User: The target is a response regulator transcription factor from Adlercreutzia: MAAVAVIAIVTLLVLNKREIDERWGLAFLGKRATEEDERSRLAHRCAEVATRGRLTPREGEVLELLAEGKSLSGVASELIIAEGTAKAHTRHIYEKLGINTRQELLDLLMAES

The starting antibody Fv, numbered sequentially along each chain, is: VH: EVQLLESGGDLIQPGGSLRLSCAASGVDLEDYNVSWVRQAPGKGLEWVSIITIVGFILYADSVKGRFTISRDNSKNTLYLQMHSLRAEDTAVYYCARKEGKPSGFVWGKGTTVTVSS VL: DIVMTQSPSFLSASVGDRVTITCRASQGIDDYLAWYQQKPGKAPKLLIQAASTLHSGVPSRFSGSGSGTEFTLTISSLQPEDFATYYCQQHLSLRLTFGQGTKVEIK

Expert: The structures and binding effects here, however plausible, are computed rather than measured.

User: What does heavy I53E with light L94K do? Heavy I53 grazes target E95 through G98; light L94 contacts target E104, including a backbone hydrogen bond.

Expert: Predicted binding is greatly reduced, and the mutant cannot be placed reliably. Glutamate near target E95 may be repelled, but either mutation could be responsible.

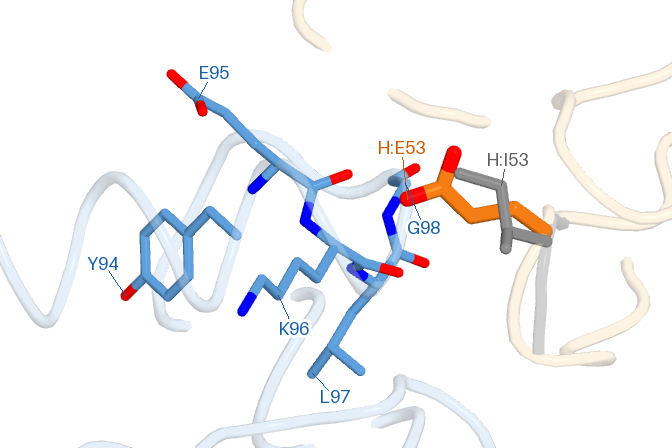
Heavy I53E overlaid on the earlier pose near target E95 through G98, with the old side chain gray, the new orange and the target blue. In every panel, a dashed line is a polar contact in that particular model; the discussion ignores those that don't recur across predictions.

User: And heavy V54I/F56I? The valine touches target R52 and L97, the phenylalanine target D107, L108 and A111.

Expert: The pair is predicted to stabilize the complex and becomes the running best. Heavy I54 keeps the valine's contacts, while heavy I56 meets target R52 and L108. The pose shifts: heavy T52, G55 and L58 gain contacts with target L108, R52 and A111 respectively, while losses include heavy D31's salt bridge to target R54. Better seating of CDR-H2 may outweigh those losses.

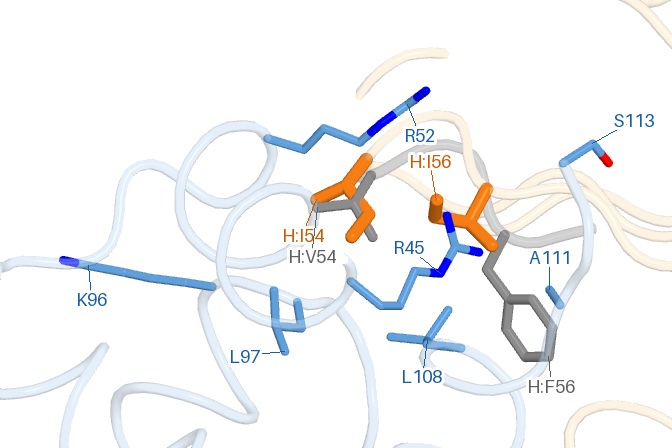
Heavy V54I/F56I with target R52, L97, L108 and A111.

User: Heavy K98 hydrogen-bonds to target N100 and the backbone of target G98. What about heavy K98Y?

Expert: It is predicted to be strongly deleterious, with no dependable pose. The ring may be too bulky for this polar spot.

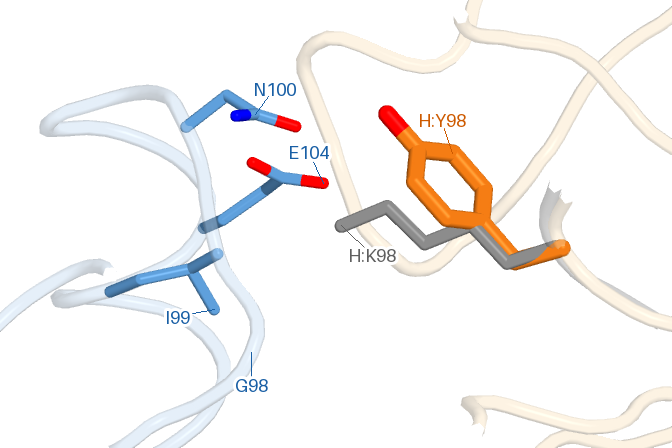
Heavy K98Y overlaid on the earlier pose near target G98, N100 and E104.

User: How does heavy I57T fare? The isoleucine's backbone hydrogen-bonds to target S113.

Expert: Predicted binding is improved, and the mutation is kept. Threonine retains that bond and adds another to target S113 through its hydroxyl, which probably explains the gain.

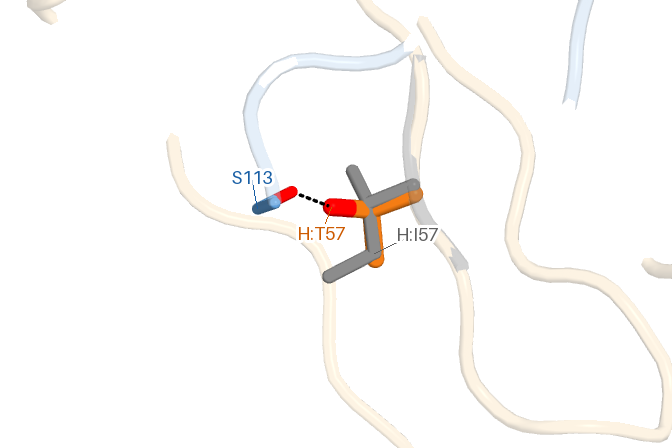
Heavy I57T beside target S113.

User: What about heavy I54W/L58S? The isoleucine lies against target R52 and L97, the leucine against target D107 and A111.

Expert: This mutant is predicted to destabilize the complex severely, leaving its placement uncertain. Tryptophan may overcrowd the site, while serine gives up nonpolar surface.

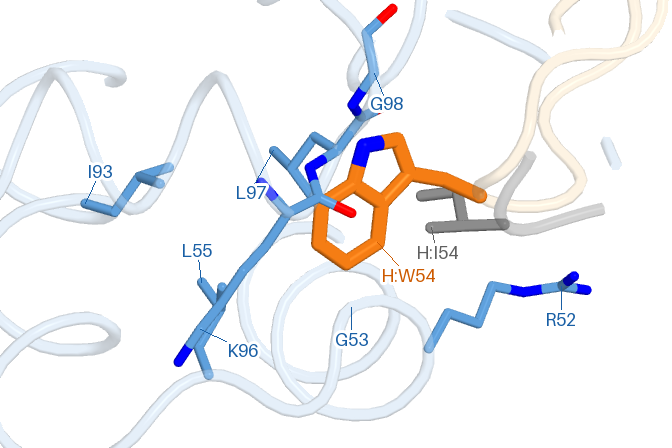
Heavy I54W overlaid on the earlier pose near target R52 and L97.

User: Heavy I53 now rests on target L97 and G98. What does heavy I53Q do?

Expert: Predicted binding is essentially unchanged, so the running best stands. Glutamine keeps those contacts and hydrogen-bonds to target E95's backbone, perhaps just repaying the cost of burying a polar group.

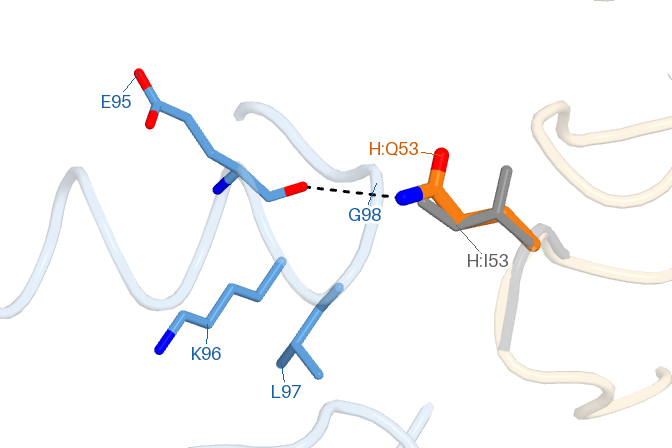
Heavy I53Q with target E95 through G98.

User: And heavy T52Y/K98S with light L94K? Heavy T52 touches target L108, heavy K98 now forms a salt bridge with target E104, and light L94 contacts target E104, D107 and L108.

Expert: Predicted binding is sharply reduced, and no trustworthy pose emerges. Crowding, the loss of the salt bridge or the loss of leucine's packing could each contribute.

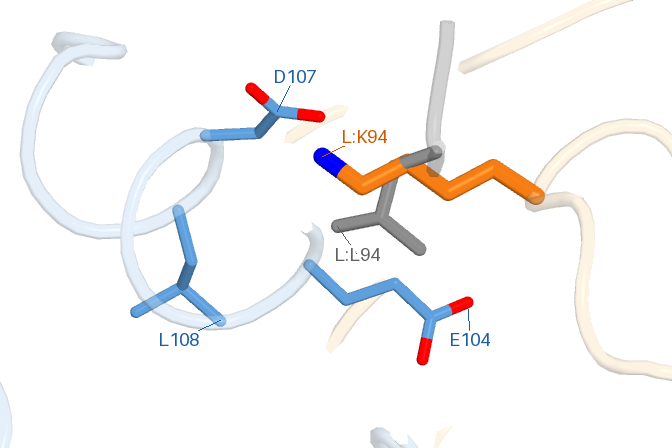
Light L94K with target E104, D107 and L108.

User: What happens with heavy I56Q/T57L and light L92K? Heavy I56 touches target R52 and L108, heavy T57 bonds to target S113, and light L92 meets target T101 and Q103.

Expert: The combination is predicted to be highly deleterious. Without a reliable structure, removal of the nonpolar isoleucine and of threonine's hydroxyl are only candidate causes.

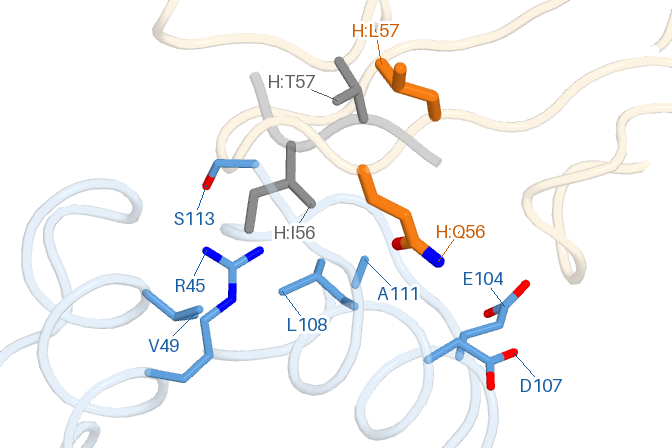
Heavy I56Q/T57L with target L108, A111 and S113.

User: How about heavy G55I with light S93V? The glycine's backbone hydrogen-bonds to target R52, and the serine hydrogen-bonds to target D107.

Expert: Predicted binding is reduced. The backbone bond survives, but light V93 touches target Q103 instead of bonding to target D107, which heavy L58 also leaves. The missing hydroxyl is a plausible cause, though it is not isolated.

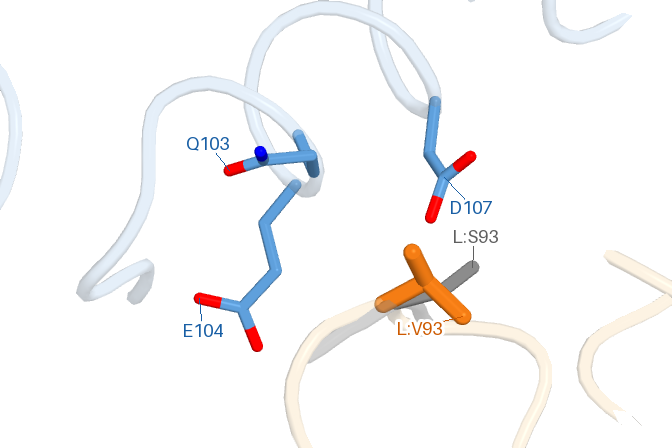
Light S93V with target Q103, E104 and D107.

User: What about heavy I53Q with light Y32N/L92N? Heavy I53 contacts target L97 and G98; both light residues touch target T101, and the leucine also reaches target Q103.

Expert: Together they are predicted to be beneficial, giving a new running best. Heavy Q53 hydrogen-bonds to the backbones of target E95 and K96. Light N92 keeps a backbone bond to target T101, which light N32 only brushes. Since heavy I53Q alone is neutral, the light mutations probably contribute, although their own contacts do not show how.

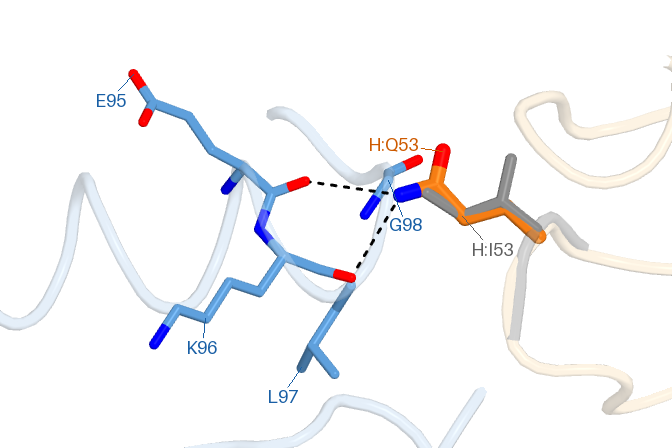
Heavy I53Q beside target E95, K96, L97 and G98.

User: And heavy T52W/K98N with light L94K? Heavy T52 touches target L108, heavy K98 now only skims target N100 and E104, and light L94 lies across target E104, D107 and L108.

Expert: This is predicted to destabilize the complex greatly. Heavy W52 reaches target I99, D107 and L108, and heavy N98 makes no lasting contact. Light K94 gains a salt bridge to target E104 but loses target L108. The charge pair may be a poor exchange for nonpolar packing, or tryptophan may be too large.

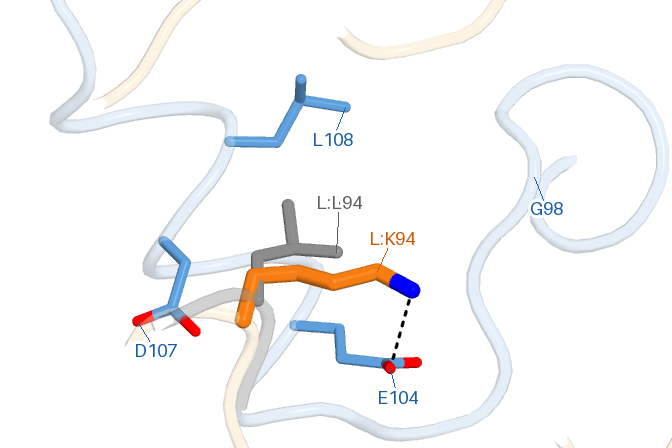
Light L94K near target G98, E104, D107 and L108.

User: What does heavy N33W/I54A do? The asparagine hydrogen-bonds to target G98's backbone; the isoleucine sits against target R52 and L97.

Expert: Predicted binding is greatly reduced, with the pose unresolved. Tryptophan probably cannot reproduce asparagine's bond, and alanine may leave a gap.

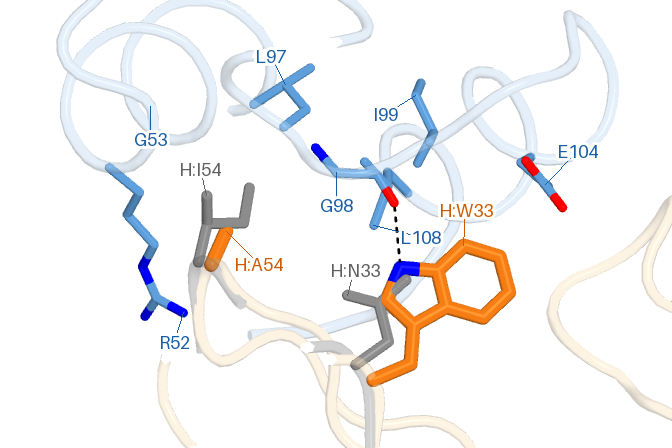
Heavy N33W/I54A with target R52, L97 and G98.

User: And heavy Q53K? The glutamine bonds to the backbones of target E95 and K96.

Expert: It is predicted to be neutral and is not kept. Lysine retains the bond to target E95 and contact with target L97 and G98, suggesting that another long hydrogen-bond donor can serve.

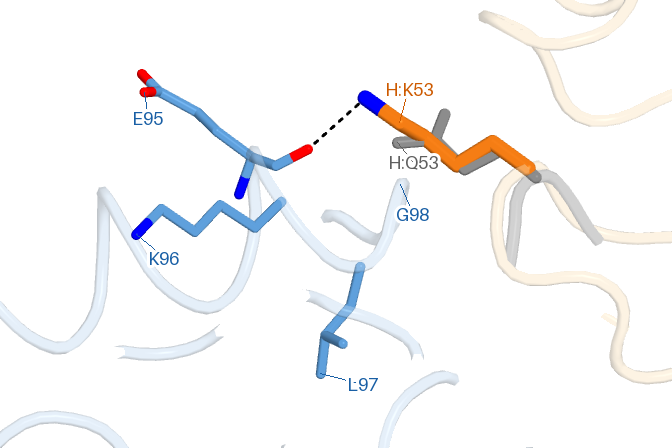
Heavy Q53K with target E95 through G98.

User: Light H55 has no persistent target contact. What about light H55R?

Expert: Predicted binding is about the same, and histidine stays. Arginine makes no lasting contact either, presumably because the position lies outside the interface.

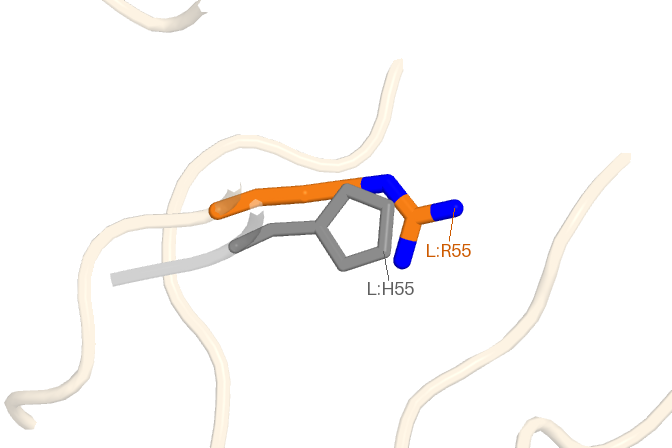
Light H55R, with no target residue near enough to draw.

User: How does heavy I56W/K101F with light L94F fare? Heavy I56 touches target R52 and L108, heavy K101 grazes target N100, and light L94 contacts target E104, D107 and L108.

Expert: The mutant is predicted to be deleterious. Heavy W56 spreads farther, reaching target R45, V49 and E112 among others. However, heavy G55 loses its bond to target R52, light F94 misses target L108, and heavy F101 has no stable partner. The added bulk may disturb more useful contacts than it creates.

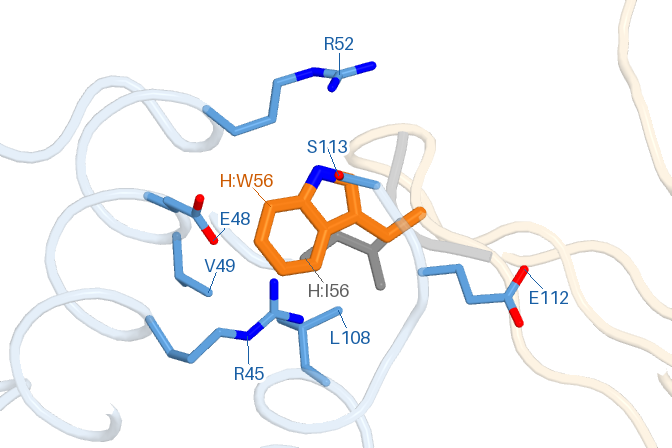
Heavy I56W with target R45, V49, R52, L108 and E112.

User: What about heavy T52W/K101S with light N92L? Heavy T52 touches target L108, heavy K101 brushes target N100, and light N92's backbone bonds to target T101.

Expert: Predicted binding is much reduced. Heavy W52 contacts target D107 and L108, while light L94 loses its packing against both and heavy Q53 loses its bond to target E95. Light L92 regains its earlier contacts. Tryptophan may displace its neighbors, though it is never tested alone.

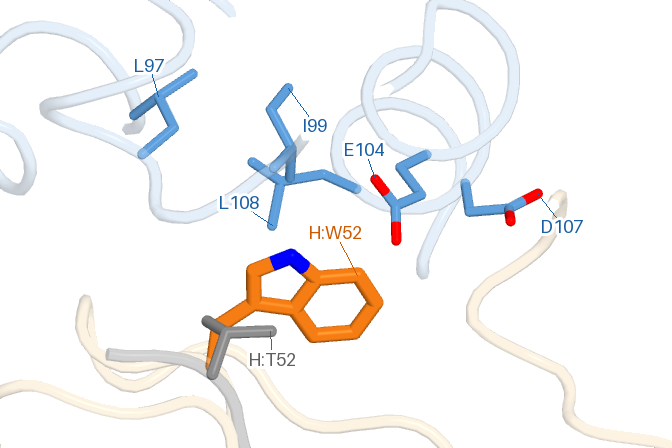
Heavy T52W with target I99, D107 and L108.

User: And heavy I56V/L58V? The isoleucine meets target R52 and L108, the leucine target A111.

Expert: The pair is predicted to be roughly neutral, so the running best stays. Heavy V56 keeps only target L108, heavy V58 loses steady contact, and heavy I54 and G55 lose their backbone bonds to target R52. The contacts do not explain why this costs so little.

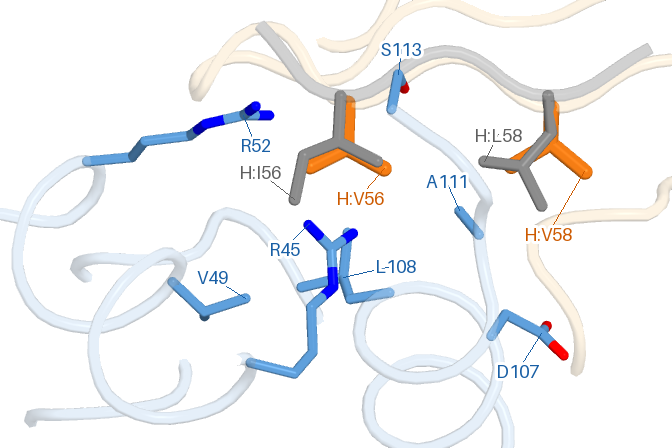
Heavy I56V/L58V with target R52, L108 and A111.

User: Which design is best overall?

Expert: It carries heavy I53Q/V54I/F56I/I57T and light Y32N/L92N: VH: EVQLLESGGDLIQPGGSLRLSCAASGVDLEDYNVSWVRQAPGKGLEWVSIITQIGITLYADSVKGRFTISRDNSKNTLYLQMHSLRAEDTAVYYCARKEGKPSGFVWGKGTTVTVSS VL: DIVMTQSPSFLSASVGDRVTITCRASQGIDDNLAWYQQKPGKAPKLLIQAASTLHSGVPSRFSGSGSGTEFTLTISSLQPEDFATYYCQQHNSLRLTFGQGTKVEIK

Its predicted binding is greatly improved over the start, and its interface is modelled with confidence.

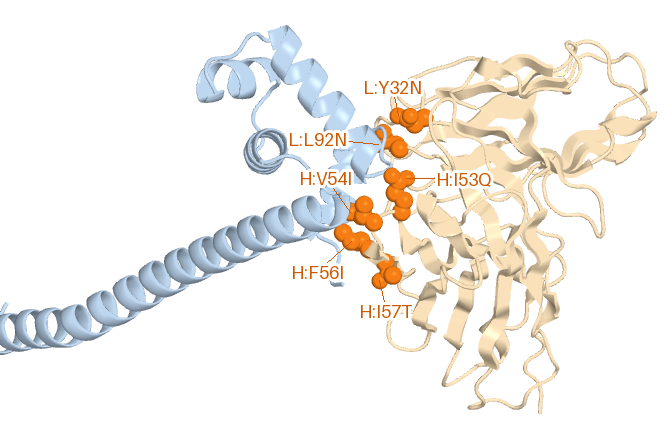
The final complex, with the target pale blue, the binder pale orange and the side chains that differ from the start as orange spheres.

User: What does this target want from a binder?

Expert: The predictions favor a compact CDR-H2 against target R52, L97 and L108, with threonine at heavy 52 and branched aliphatic side chains at heavy 54 and 56. Heavy 53 accepts isoleucine or a long hydrogen-bond donor facing the target backbone. Threonine is favored at heavy 57, although its bond to target S113 is not evident in the final model. Heavy N33 bonds to target G98, and heavy K64 pairs with target E112.

On the light chain, they favor L94 against target E104, D107 and L108, a hydroxyl at light 93 for target D107, and asparagines at light 32 and 92 in combination with heavy Q53.

They disfavor tyrosine at heavy 98. On the evidence of combined mutations only, they also argue against large aromatics at heavy 33, 52 and 54, tryptophan at heavy 56, glutamate at heavy 53 and lysine at light 94.